User: The target is a NADAR family protein from Erythrobacter sp.

Target sequence: MIQFPASPEITEVDLPKAHNFATFHPFIKGVFSQWHPTPFEVEERQYSCAEQYMMLAKAALFEDFEMARKIAASDDPAVQKRLGASVSNFDGEVWHRWRVHIVYTANRAKFAQNRGAMRQLKNTTPAMLVEANPRDWNWGNGLHIDDPANQKPKEWKGTNLLGRVLTLIREQGAIQT

Starting minibinder: MRREAREAIEKMPESDRRVFIRFYREPLGDDDDVSIERYMEFLFAMSEDDSFSLPTRKHLAALAEDLAKDHGLKLP

Backbone model:
Amino acid sequence: MIQFPASPEITEVDLPKAHNFATFHPFIKGVFSQWHPTPFEVEERQYSCAEQYMMLAKAALFEDFEMARKIAASDDPAVQKRLGASVSNFDGEVWHRWRVHIVYTANRAKFAQNRGAMRQLKNTTPAMLVEANPRDWNWGNGLHIDDPANQKPKEWKGTNLLGRVLTLIREQGAIQT
Amino acid sequence: MRREAREAIEKMPESDRRVFIRFYREPLGDDDDVSIERYMEFLFAMSEDDSFSLPTRKHLAALAEDLAKDHGLKLP
């Protein structure tokens, strides 16, 4: 079962902010997506994609061990997401507090352990990554991939948490590797 | 339809209502002052926020769909 520190190591306030960037790199699919098949290891356990880690962490956070077992047995991110949506004892404030830390932890490992993905991430420099997803106003910016407003943060509908997490990982990777 | 959406927000389970109060109430503002399209978009955004429980998300999505149909709008 995934173990959590006493408090989140990274939260939304620690993430890069759009006003500090001149250019933006919108994405909806490929290596930046939570659903992209990209094996990685965290604390000696294997994950098939970032979504699997995220949903396993949710199950662990709320101590739903049966759901954790089912999520671990699936390589299909659609199944993983559906199972995670049914985790028992869910508390949205607790999830809100931890979700950035969880997604950061998964993606840090994913990009550190997959050289092709890391190269693609580094090649987005100096842009902020933007998850252009009209159906997601938290992890994405709420816009379609073809919307020219992706280049205009004042017109975004969402907070782009995933894009900002990936941007942070890119910047940390530039220093450490 | 605004009235039905307002009532659904007020009747959310306590933990979901705390998420709404903390992160959505101020940005929405006075729901009578926003356009129908913006209100529909807000309901849709909440329905896609994984900080809300699944039953609440399904209810909000249904309300957003109904508002879109009633006013000839497209969901995002």

Every structure and effect on binding described here comes from computation, not from experiment. What does the binder change D50G do in round 1?

Model: D50G is expected to reduce affinity. In a binder loop, D50 forms a salt bridge with target R99 and hydrogen-bonds to W95 and W139. Glycine has no side chain to do this, which may be why no reliable pose emerges.

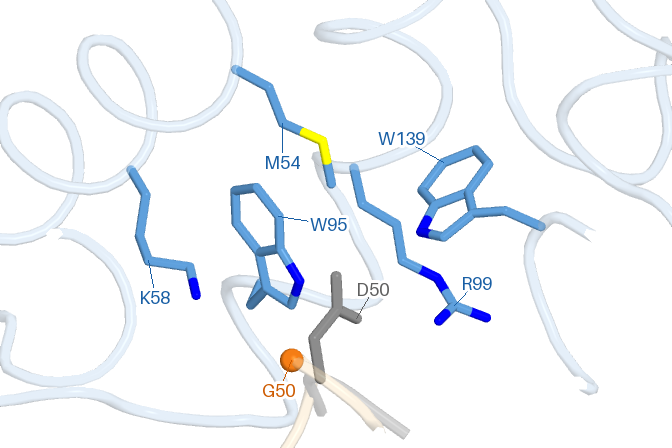
D50G near target M54, K58, W95, R99 and W139, with the old side chain gray, the new residue orange and target residues blue. Throughout, dashed lines are the polar contacts of just the one model drawn; a bond that most other predictions lack is treated as absent in the text.

User: What about R22A/A45S?

Model: Predicted affinity is about unchanged, so the start remains the running best. In helix 2, R22A gives up a salt bridge to target E93, while S45 in helix 3 rests against target W137 as alanine did. Both changes could be neutral, or they could cancel.

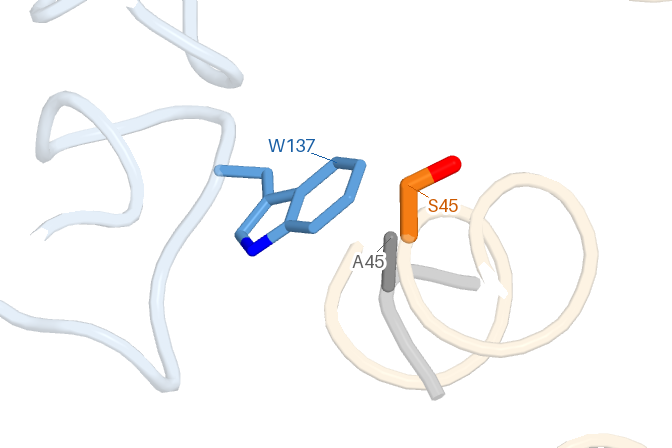
A45S beside target W137.

User: And S51F?

Model: It is expected to reduce affinity sharply. Loop residue S51 lies against target H96 and hydrogen-bonds to R99. Phenylalanine cannot make that bond and may be too bulky, though the variant cannot be placed with confidence.

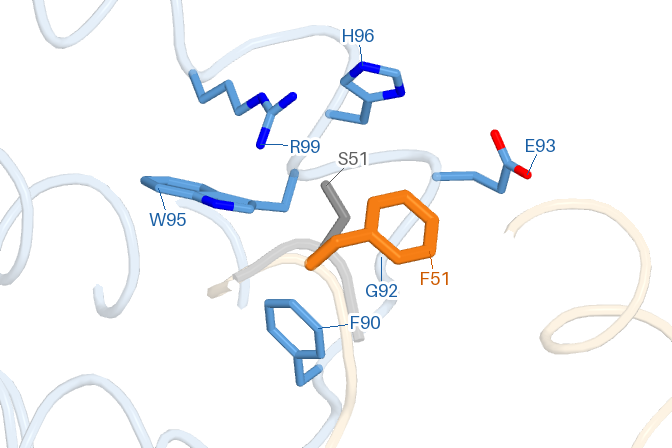
S51F among target W95, H96 and R99.

User: How does E41R/S51P fare?

Model: A large drop in affinity is predicted, with no dependable pose. E41 in helix 3 touches target W137 and pairs with K157, which arginine would probably repel. Proline removes the S51 hydroxyl and constrains the loop. Either could be responsible.

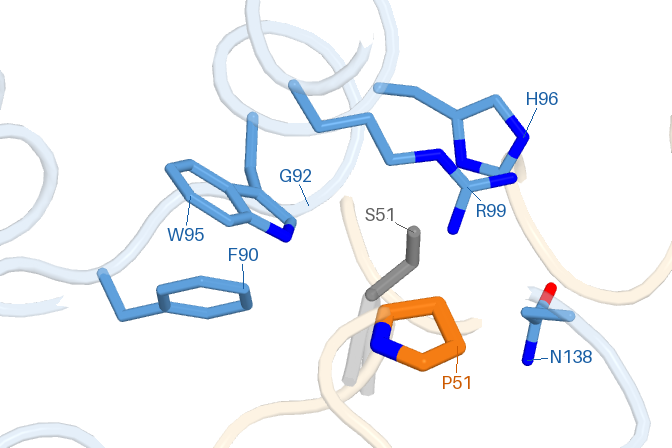
S51P near target H96, R99 and N138.

User: Round 5 is V19E. What happens?

Model: This is expected to reduce affinity. V19 in helix 2 sits against target G92 and E93. The new arrangement is uncertain, but a carboxylate beside E93 would plausibly be repelled.

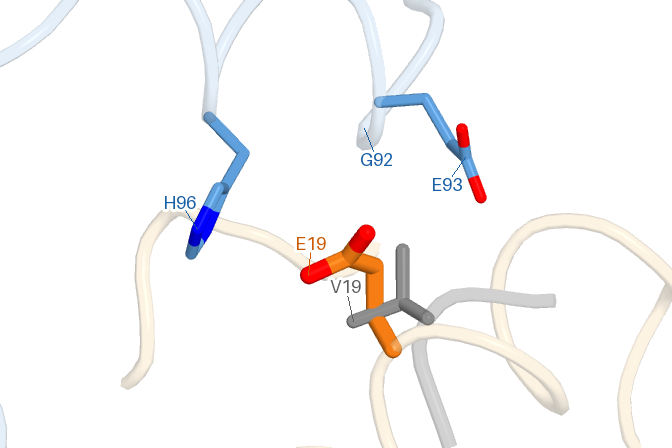
V19E with target G92, E93 and H96.

User: What comes of R18E/F23L?

Model: Predicted affinity falls, and the binder finds no convincing placement. In helix 2, R18 forms a salt bridge with target E93, and F23 leans on target H96. Reversing the charge is a plausible cause, but its effect is not separated from that of F23L.

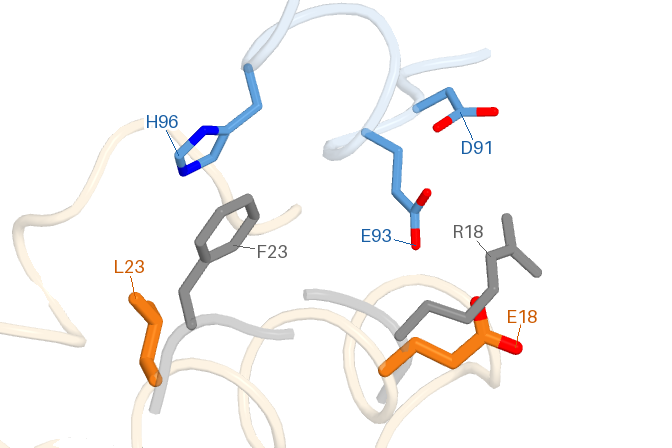
R18E/F23L with target D91, E93 and H96.

User: And F42Y/D49R?

Model: The pair is expected to reduce affinity greatly. F42 in helix 3 only grazes target W137, whereas loop residue D49 pairs with target R99 and hydrogen-bonds to N138. Arginine facing R99 seems the likelier problem, although there is no trustworthy pose to check.

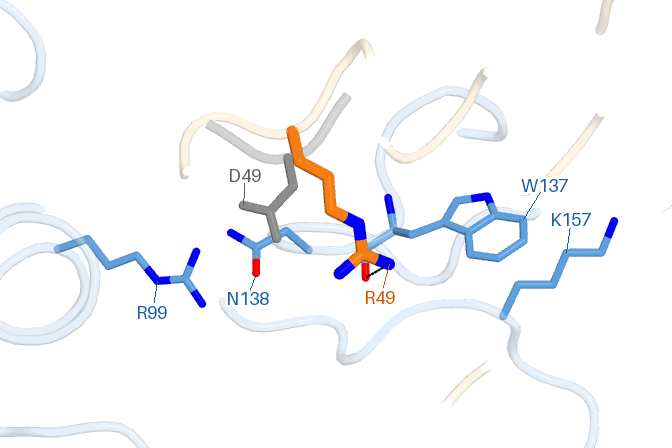
D49R near target R99, W137, N138 and K157.

User: What does P27H/M46Q do?

Model: It is expected to enhance affinity greatly and becomes the running best. Neither original residue had a steady contact with the target. H27 in helix 2 now lies against target W137 and hydrogen-bonds to N138 and the K157 backbone, while Q46 in helix 3 just brushes W137 and N138. Elsewhere, binder F23 gains contact with target R99 and N138, and binder Y24 loses its bond to N138.

Histidine offers a flat ring and polar nitrogens, which seems to suit this partly aromatic, partly polar loop. Still, the credit belongs to the pair.

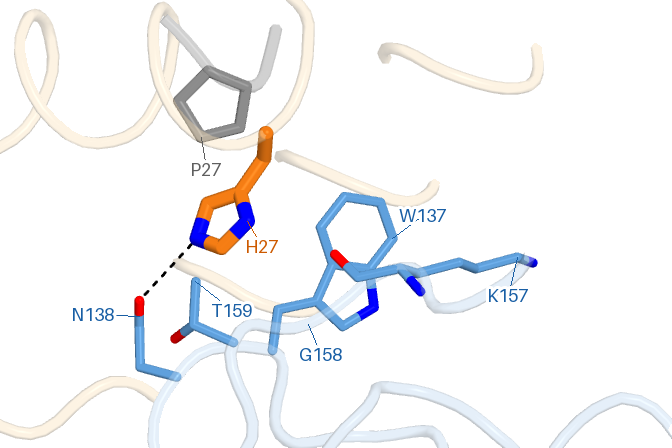
P27H near target W137, N138 and K157, with the old binder laid onto the new pose.

User: What about A45S alone on that design?

Model: Here it is expected to enhance affinity, and it joins the running best. Serine touches target W137 just as alanine did, so the local contacts offer no clear reason. Farther off, binder L28 reaches W137, and binder D50 gains a salt bridge to target K81, while losing its hydrogen bonding to W95 and nearing the like-charged E51. Round 2 may have differed because of R22A or the earlier background.

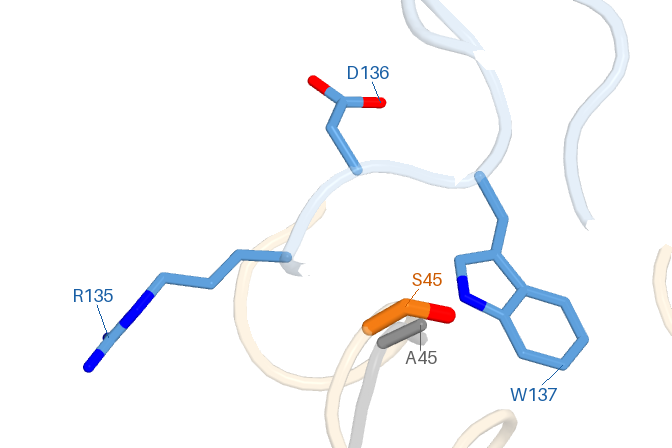
A45S with target R135, D136 and W137.

User: Round 10 is L28F/L54R. How does it compare?

Model: Predicted affinity drops steeply. L28 in helix 2 nestles against target W137, but phenylalanine hardly reaches it, perhaps because the larger ring fits poorly. In helix 4, L54R loses a faint contact with target A85. The bridge from binder D50 to target K81 also goes. Neither change can be blamed alone.

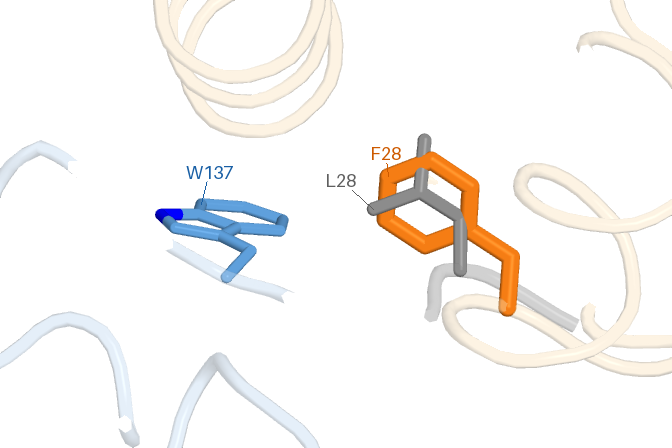
L28F beside target W137.

User: And S45P?

Model: S45P is expected to reduce affinity severely. Proline still meets target W137, but binder L28 loses its contact there. Lacking a backbone NH, proline may distort helix 3 and shift the residues around W137.

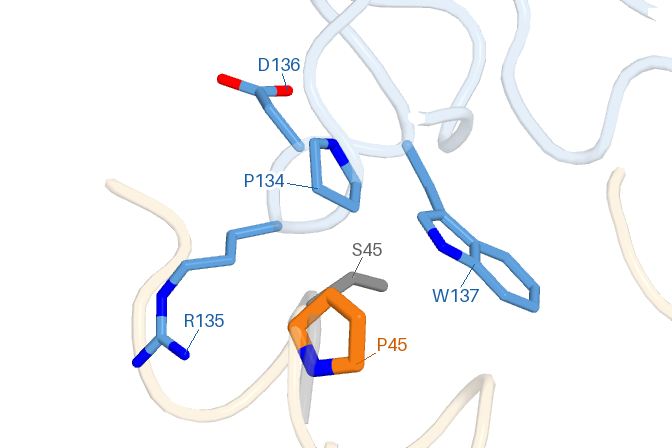
S45P with target P134, R135, D136 and W137.

User: What follows from K11Q/L54E?

Model: Lower affinity is predicted. Position 11 in helix 1 makes no lasting target contact with either side chain. E54 skims target A85 and S86, much as leucine skimmed A85, and binder D50 loses its bridge to target K81.

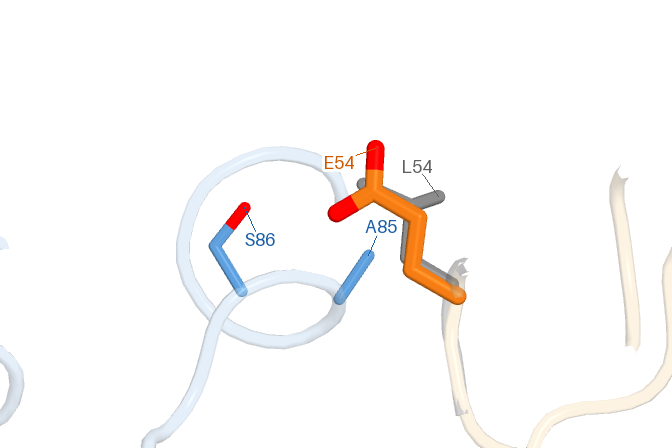
L54E near target A85 and S86.

User: And L54E by itself?

Model: It too is expected to reduce affinity, so K11Q is not needed for the previous loss. E54 only brushes target S86, while binder D50 trades its bridge to target K81 for hydrogen bonds to W95 and W139. With so little contact at position 54, the effect may be indirect.

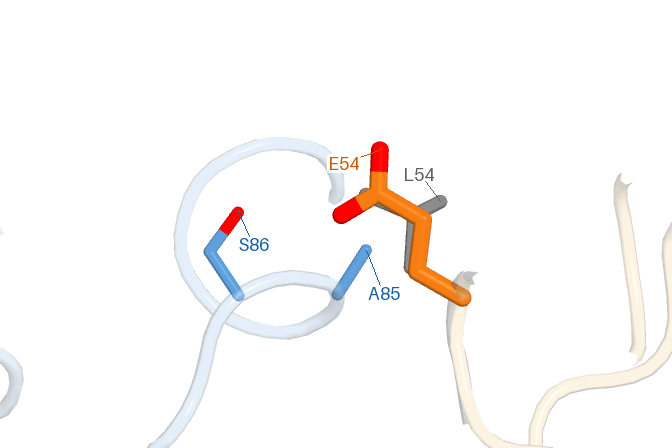
L54E with target A85 and S86.

User: How about F23L/L54E?

Model: Affinity is expected to stay about level, and the running best stands. L23 keeps phenylalanine's contact with target H96 but loses R99 and N138, and E54 has no stable partner. Binder S45 gains hydrogen bonds to the target backbone at R135 and W137, and Q46 bonds to N138.

Since L54E alone lowers predicted affinity, F23L appears to compensate, possibly through those bonds. The bridge to target K81 is absent here too, so its loss does not settle an outcome.

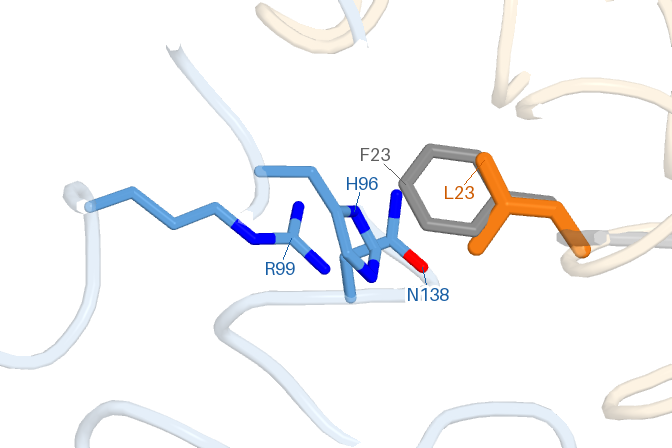
F23L with target H96, R99 and N138.

User: What does E26H do?

Model: It is expected to reduce affinity by a wide margin. E26 in helix 2 rests on target T159, close to the like-charged E12. Histidine removes that repulsion and hydrogen-bonds to T159, which looks favorable locally. However, binder H27 loses contact with T159 and L28 with W137, so disturbing the neighbors may cost more than the new bond gains.

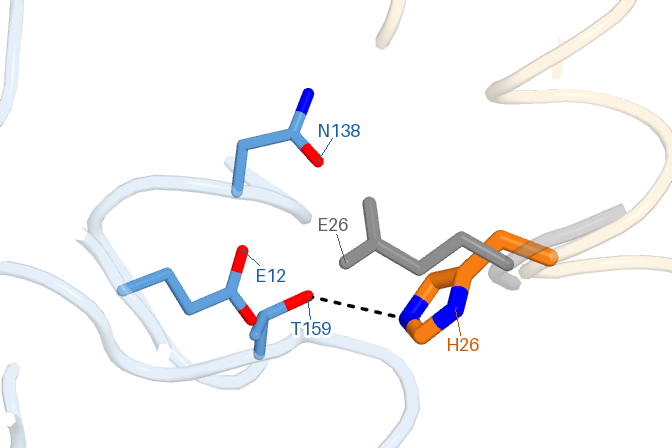
E26H with target E12, N138 and T159.

User: And M12L/R57Q?

Model: Predicted affinity declines. Loop position 12 has no steady target contact before or after, and R57Q in helix 4 removes only a glancing touch on target A85. Binder D50 again swaps target K81 for hydrogen bonds to W95 and W139. These contacts do not clearly explain the result.

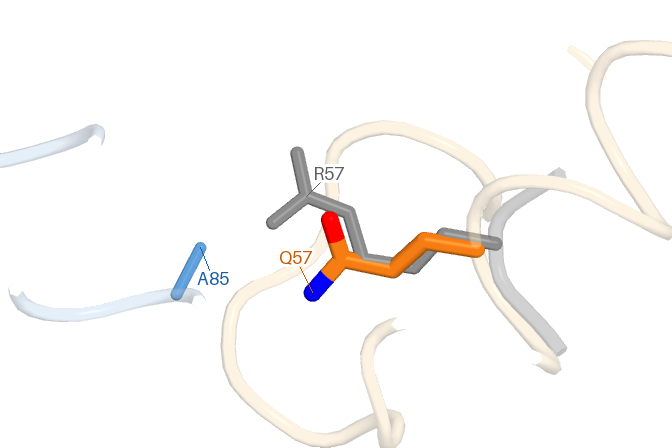
R57Q beside target A85.

User: Which design is best overall, and what does this target want?

Model: The best carries P27H/A45S/M46Q. It has a confidently modelled interface, and its changes are expected to enhance affinity greatly over the start.

Final sequence: MRREAREAIEKMPESDRRVFIRFYREHLGDDDDVSIERYMEFLFSQSEDDSFSLPTRKHLAALAEDLAKDHGLKLP

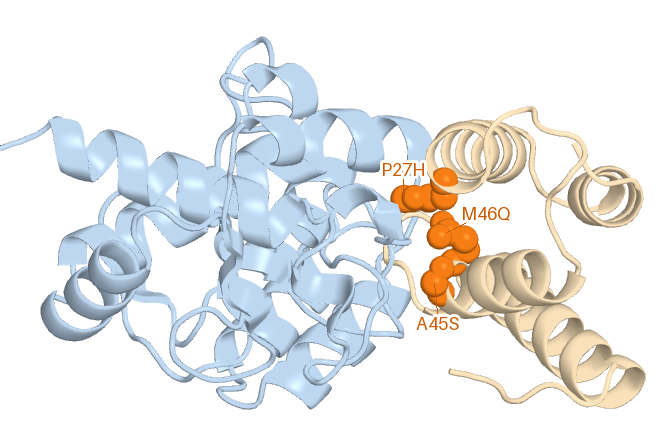
The whole final complex, with the target pale blue, the binder pale orange and side chains that differ from the start as orange spheres.

The predictions favor surrounding target W137 with binder H27, L28, R38, E41, F42 and S45, while H27 and D49 hydrogen-bond to target N138. They prefer a polar ring at 27 together with glutamine at 46, leucine at 28 and a small serine at 45.

Around that center, acidic side chains meet the target's basic ones: binder E41 pairs with K157, E48 with R135, and D50 with K58 and K81. Along helix 2, the arginines at 18 and 22 and nonpolar V19 face target E93, and a hydrophobic residue at 23 covers target H96.

The predictions disfavor glycine at 50, a bulky ring at 51, proline at 45, histidine at 26, and glutamate at 19 or, on its own, at 54. Charge reversals at 18, 41 and 49 also look unfavorable, though each appears only alongside another change.